Engineer: A lone tryptophan sits in a loop at the site on our target, an adhesin from Alteromonadales.

The target sequence is MYRKSIKIGLVAALASCFTVNAATQVVTVTASVDSSLTVIDTSGSWDAPIAMAVNSAGDGLQTKNINLNMVSNNYKDVLITLQSFPSLTDSVNGTSIPMTFKIADTALAQNTPVTIDKDALYNTTEGAITSAKDITLSIESASTTALASGQYRGSFTFDFSIAP

The starting minibinder, 63 residues long, is QERATLWIYKSLDGPPGAPNAPEPGRGAPPTPAQEADLEEFRREWREHRERFRAEQARRAAQQ

Structure prediction before any mutation:
């Protein structure tokens, strides 16, 4: 008889602990462990170098979207700062592709913090965070000029901090 | 207070880790100098990932 399903409810509470463990397989390499804020890449794109594709017009890169979850016990806004110059460079030819990074629809300028509203980051019940919401980090080329052939690369560091 | 780094590349004559096949209609394959630079990028990325994993493990052992 399934009327003993009440014990399954207690197992479900234990299963939510295992759900936390499942998230580590996708994104442990992109998250920090030394603060009350952890950033998880739920799309798995951050765990390996990202290959960009040329858009259908041939004059830029196809936008790459990365879904992020902020894991925190603090129901506060988060500041994101792009610390790197937003350009992909072919160092052999001395050419570059200017890039635009956006959090949601807001462009990130180098070394300029952008505030992410806490209600875009978290679901709450009675003032406590119950789960994260997806927020998108978008990787775009900044121009529509035709791309020169080449081998372009770059590394781009984002700082995330809990707002005061 | 939290930092994450994206490692991004574009090869107009083939993606990293794939055979050196050019993209259709996109021109000449990478030169040896360009291939060396991309291999250096891959090495740099692997070293960064190993340092990051070691730091995460060290901090987890402390707390």
């Amino acid at each position: 008889m399934y009327r003993k399903s009440i014990k399954i409810g207690l197992v479900a509470a234990l299963a939510s602990c295992f759900t936390v463990n499942a998230a580590t397989q996708v994104v442990t390499v992109t998250a920090s462990v030394d603060s009350s804020l952890t950033v998880i890449d739920t799309s798995g794109s951050w765990d390996a170098p990202i290959a960009m594709a040329v858009n259908s017009a041939g004059d830029g890169l196809q936008t790459k979207n990365i879904n992020l979850n902020m894991v925190s016990n603090n129901y506060k806004d988060v500041l994101i700062t792009l610390q790197s110059f937003p350009s992909l460079t072919d160092s052999v030819n001395g050419t570059s592709i200017p890039m635009t990074f956006k959090i949601a629809d807001t462009a990130l300028a180098q070394n300029t913090p952008v505030t992410i509203d806490k209600d875009a980051l978290y679901n709450t019940t009675e003032g406590a965070i119950t789960s994260a919401k997806d927020i998108t980090l978008s990787i775009e080329s900044a121009s529509t000029t035709a791309l020169a052939s080449g081998q372009y690369r770059g590394s781009f560091t984002f700082d995330f901090s809990i707002a005061p | 207070q939290e930092r994450a780094t994206l490692w991004i590349y574009k090869s107009l004559d083939g993606p990293p880790g794939a055979p050196n096949a050019p993209e259709p209609g996109r021109g000449a394959p990478p030169t040896p100098a360009q291939e060396a630079d991309l291999e250096e990028f891959r090495r740099e990325w692997r070293e960064h990932r190993e340092r990051f994993r070691a730091e995460q493990a060290r901090r987890a052992a402390q707390q």

Analyst: All structures and binding effects here are computed predictions, not laboratory measurements.

Engineer: I need a binder at least as good as the parent, the best design so far. Does glutamine in place of Phe41 clear that bar?

Analyst: No, it is predicted to fall short. The binder's helix loses an aromatic ring, but neither design docks reliably, so contacts cannot explain why.

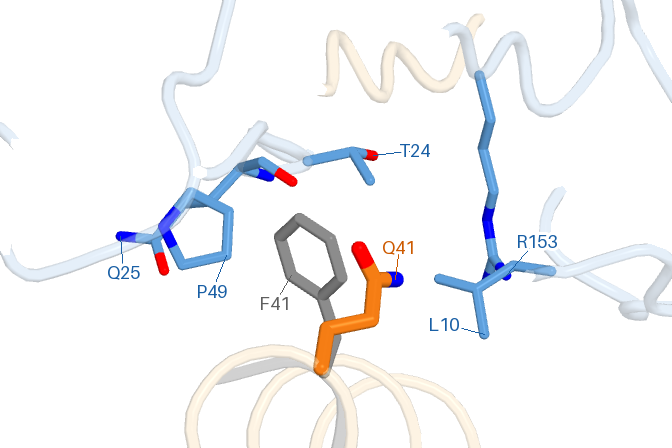
Glutamine (orange) replaces Phe41 (gray), with the parent overlaid on the new pose and target residues, including Pro49 and Arg153, in blue. In every panel, a dashed line is a polar contact in that particular model; a bond that most other predictions lack is treated as absent in the text.

Engineer: Is binding worse or better with aspartate in place of Lys10?

Analyst: Worse, by prediction. This reverses a charge on the binder's strand, whose placement remains uncertain.

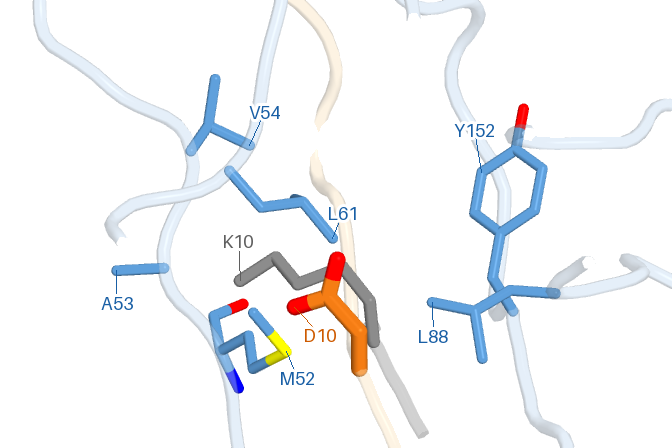
Aspartate replaces Lys10, with target Leu61 and Tyr152.

Engineer: Would tyrosine in place of Gln34 compromise the binder's hold?

Analyst: Unlikely; the modelled hold stays about the same. A ring at this helix position leaves docking unresolved, and the parent stays.

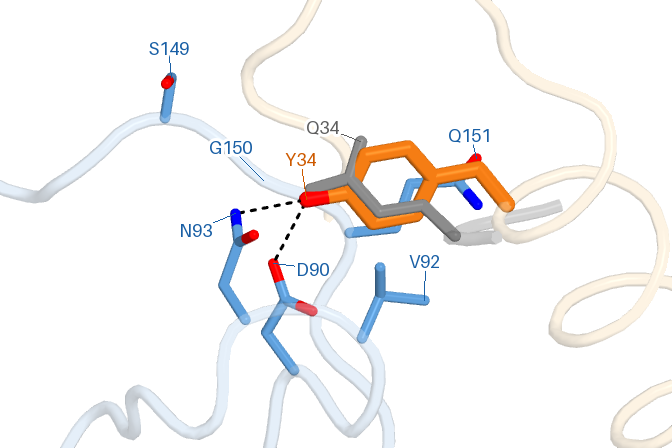
Tyrosine replaces Gln34, with target Asp90, Val92 and Gln151.

Engineer: With glutamine in place of Ile8, is binding tightened or loosened?

Analyst: Loosened, the prediction suggests. A polar amide replaces a hydrophobic, strand-favoring side chain, though no dependable contacts identify the cause.

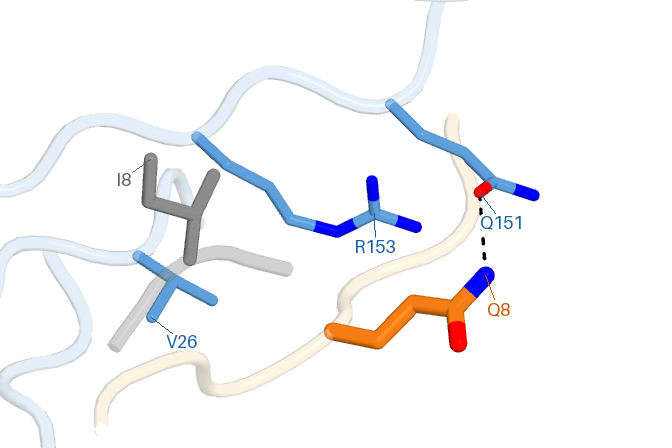
Glutamine replaces Ile8, with the parent overlaid on the new pose and target Val26, Gln151 and Arg153 drawn.

Engineer: Is isoleucine in place of Leu6, with methionine in place of Trp7, a gain-of-binding mutant?

Analyst: No, it loses predicted binding. Both strand positions stay hydrophobic but change shape. Docking is still uncertain, and neither substitution can be singled out.

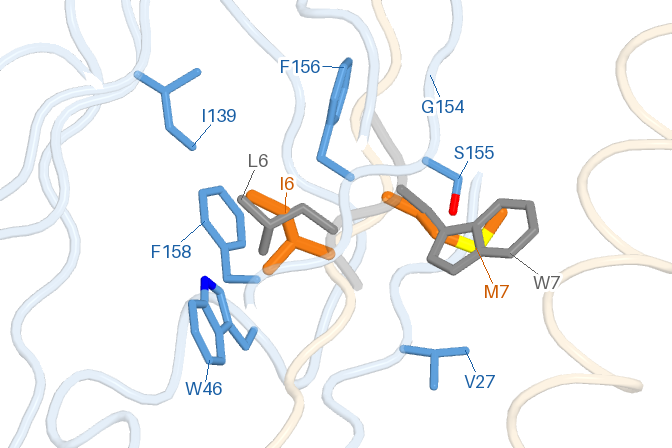
Isoleucine and methionine replace Leu6 and Trp7, with target Trp46, Ser155 and Phe156.

Engineer: Does tyrosine in place of Phe41, with proline in place of Glu44, at least match the parent?

Analyst: No, its computed binding falls short. Proline may disrupt the helix, but the substitutions come together, without a trustworthy pose.

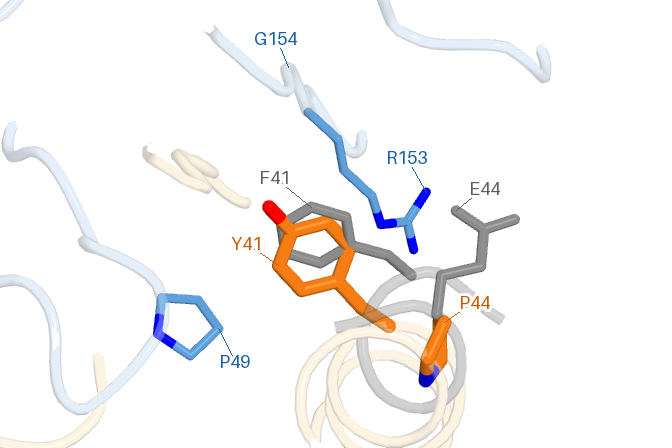
Tyrosine and proline replace Phe41 and Glu44, with target Pro49 and Arg153.

Engineer: Is binding worse or better with serine in place of Gln1 and phenylalanine in place of Glu2?

Analyst: Far better, by prediction, and the binder now has a well-defined position. Ser1 rests against target Ser161. Phe2, starting the strand, lies against target Thr38, Val39 and Phe160 and pairs backbones with Phe160. A ring plausibly suits this largely nonpolar patch better than a carboxylate, though the effects are not separated. Both substitutions carry forward.

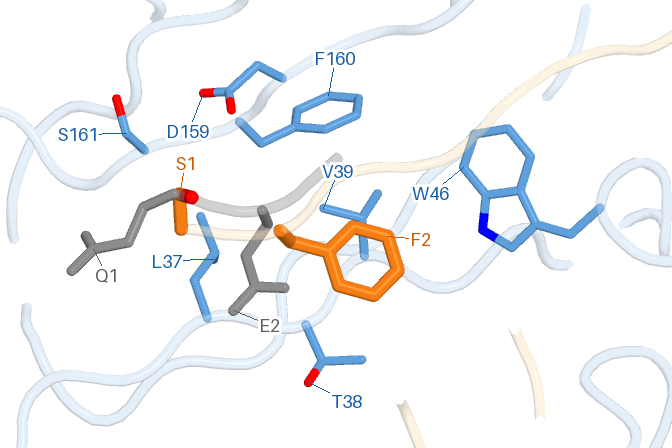
Serine and phenylalanine replace Gln1 and Glu2, with target Val39, Phe160 and Ser161.

Engineer: Would alanine in place of Lys10 compromise the hold?

Analyst: Unlikely; the modelled hold tightens greatly. Alanine keeps the contact with target Leu61 and the backbone bond to Tyr152, giving up packing against Tyr152 and a hydrogen bond to Gly150. Since aspartate fares poorly in the starting design, this hydrophobic spot may prefer a small, uncharged residue. Ala10 joins the parent.

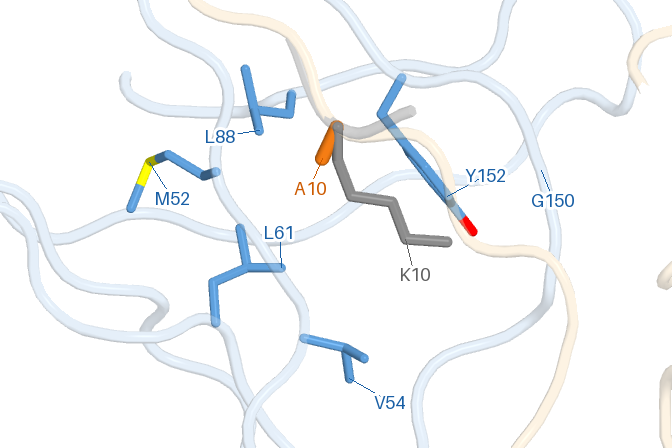
Alanine replaces Lys10, with target Leu61, Gly150 and Tyr152.

Engineer: With asparagine in place of Thr5, is binding tightened or loosened?

Analyst: Loosened sharply, in the prediction. Asparagine hydrogen-bonds to target Ser155 as well as Thr157, but loses threonine's packing against Ser155 and Phe156. Binder Phe2 also leaves target Trp46. Threonine's branched shape may support the strand better than an extra hydrogen bond does.

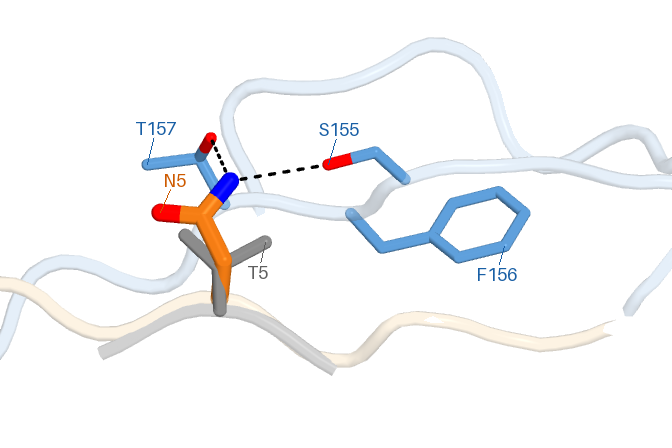
Asparagine replaces Thr5, with target Ser155, Phe156 and Thr157.

Engineer: Should tyrosine in place of Phe2, with arginine in place of Trp45, count as a gain of binding?

Analyst: No, the predicted loss is large. Tyr2 bonds to the backbone of target Val39 but loses Trp46. On the helix, Arg45 abandons tryptophan's seat on target Asp47, Ala48 and Pro49 for Trp46. The binder shifts, and its Thr5, Ile8 and Ala33 shed contacts. Losing the ring against that loop may matter, but this pair alone cannot show it.

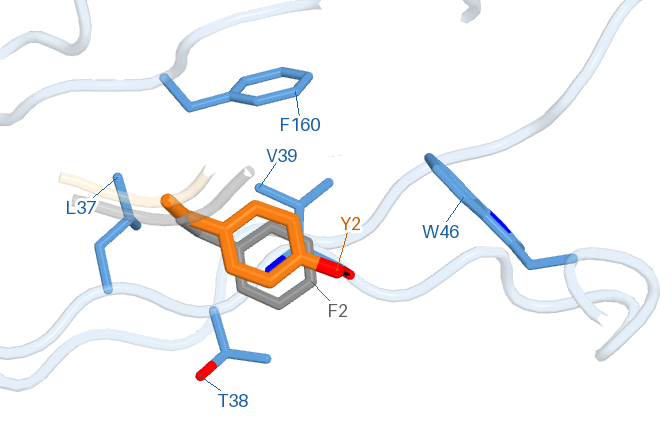
Tyrosine replaces Phe2, with target Val39, Trp46 and Phe160.

Engineer: Does tyrosine in place of Trp7, with arginine in place of Ile8, meet the parent's standard?

Analyst: No, it is predicted to fall far short, and reliable docking disappears. In the parent, Trp7 touches target Pro49 and Ser155, while Ile8 nestles among target Ile50, Met52, Leu88, Phe101, Ile139 and Phe156. Burying a charge there is probably costly, though tyrosine may contribute.

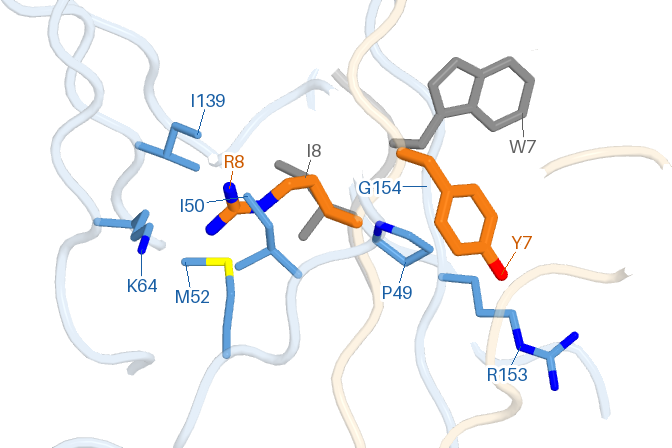
Tyrosine and arginine replace Trp7 and Ile8, with target Pro49, Ile50, Met52 and Ile139.

Engineer: Is binding worse or better with phenylalanine in place of both Arg42 and Trp45?

Analyst: Better, as computed. Arg42 has no consistent partner, whereas Phe42 reaches target Pro49, and Phe45 retains tryptophan's contacts with target Asp47, Ala48 and Pro49. Binder Arg49 gains a bond to the Asp47 backbone, while binder Leu38 leaves target Gln151. Aromatic rings sit well against proline, which may explain the gain. The pair carries forward.

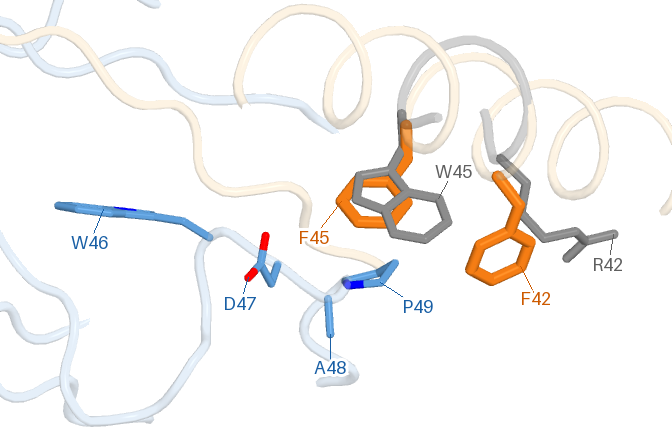
Phenylalanines replace Arg42 and Trp45, with target Asp47, Ala48 and Pro49.

Engineer: Would histidine in place of Leu12 weaken the hold?

Analyst: Unlikely; the expected hold is about the same. At the strand's end, histidine trades target Tyr152 for Val54, adds a hydrogen bond to the Leu147 backbone and keeps the pairing with Gly150. These changes seem to balance, and Leu12 stays.

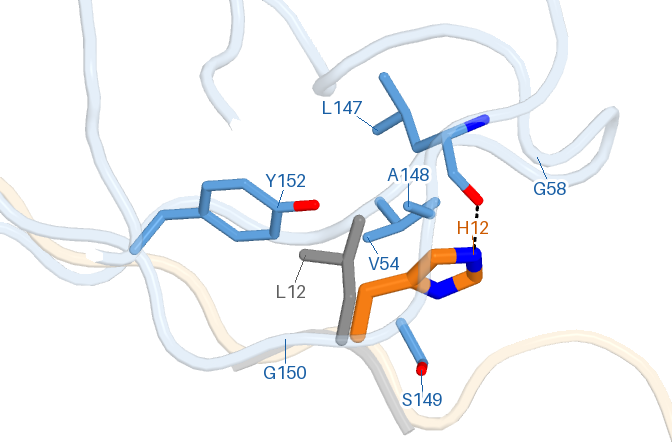
Histidine replaces Leu12, with target Val54, Leu147 and Tyr152.

Engineer: With methionine in place of Trp7 and tyrosine in place of Pro30, is binding tightened or loosened?

Analyst: Greatly loosened, by the look of the model. Met7 keeps the backbone bond to target Ile50 but loses Pro49, and contacts rearrange at binder Thr5, Leu6 and Phe41. Tyr30 touches target Gln151 as proline does. Losing either tryptophan's broad face or proline's stiffening of the binder loop could be responsible.

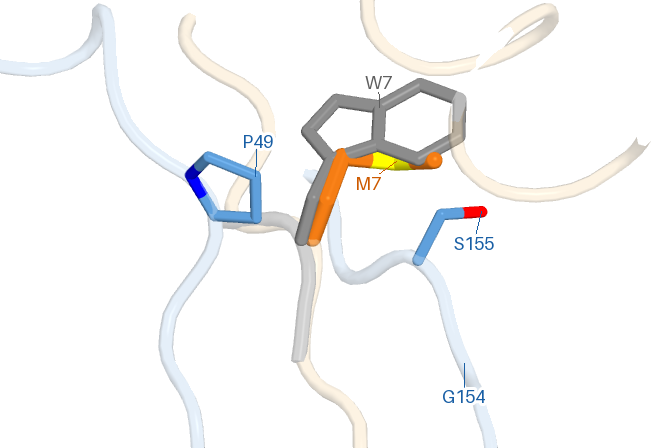
Methionine replaces Trp7, with target Pro49, Gly154 and Ser155.

Engineer: Is methionine in place of Ser1 a gain-of-binding mutant?

Analyst: No, predicted binding is essentially unchanged. Methionine exchanges target Ser161 for Asp159 and a backbone bond with Asp34, while binder Arg3 loses its bond to target Gln83. The terminus appears tolerant, and Ser1 stays.

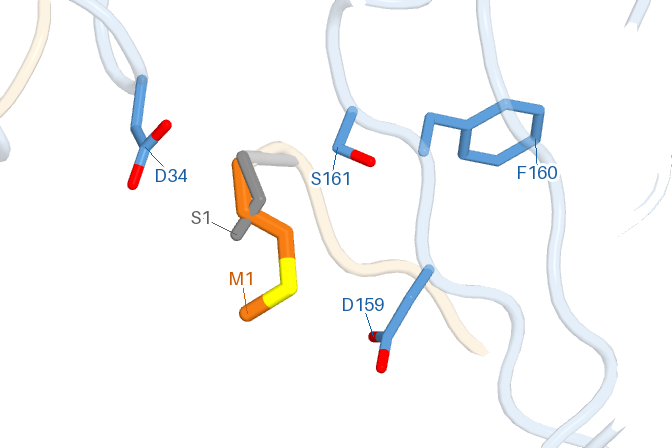
Methionine replaces Ser1, with target Asp34, Asp159 and Ser161.

Engineer: Is tyrosine in place of Phe2, alone, at least as good as the parent?

Analyst: Yes, it roughly matches it in the prediction, though Phe2 is retained. A hydrogen bond to the backbone of target Val39 may offset the lost Trp46 contact. This points to Arg45 as the likelier cause of the earlier paired loss, although the parents differ.

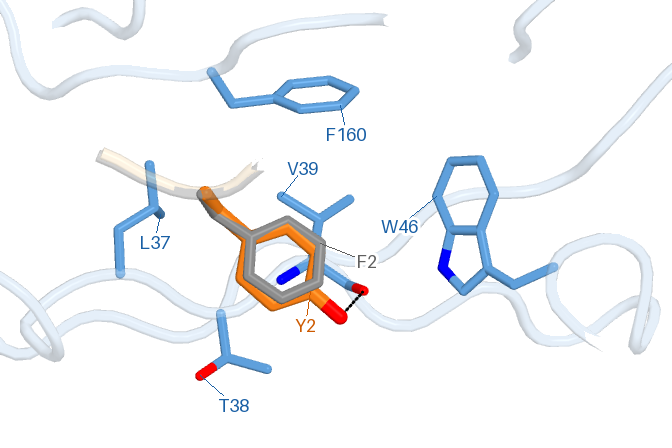
Tyrosine replaces Phe2, with target Leu37, Val39, Trp46 and Phe160.

Engineer: Which design is best overall?

Analyst: The one carrying Ser1, Phe2, Ala10, Phe42 and Phe45, predicted to bind far better than the start: SFRATLWIYASLDGPPGAPNAPEPGRGAPPTPAQEADLEEFFREFREHRERFRAEQARRAAQQ

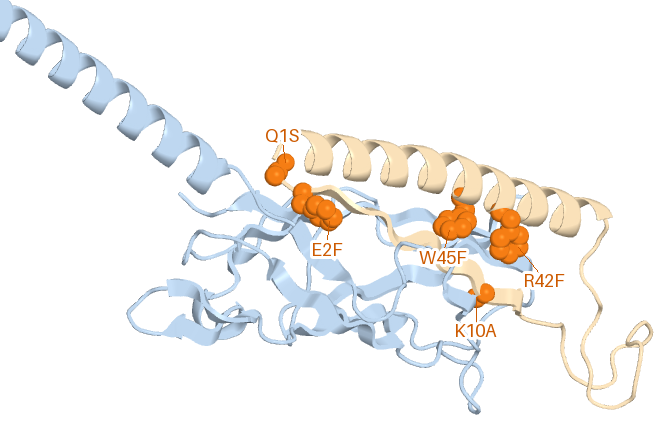
The final complex shows the target in pale blue, the binder in pale orange and the changed side chains as orange spheres.

Engineer: What does this target want from a binder?

Analyst: The predictions favor a strand that pairs with the target's backbone from Gly150 to Phe160, and with Ile50 and Met52. Along that binder strand they favor an aromatic ring at position 2, threonine at 5, hydrophobic Leu6, Trp7 and Ile8, and small, neutral Ala10. On the helix, they favor rings at 42 and 45 against target Pro49, with binder Asp37 and Glu44 forming salt bridges to target Arg153.

They argue against charge at binder position 10, asparagine at 5 and glutamine at 41. Less directly, from paired substitutions, they discourage arginine at 8 or 45, proline at 44 and replacing Trp7.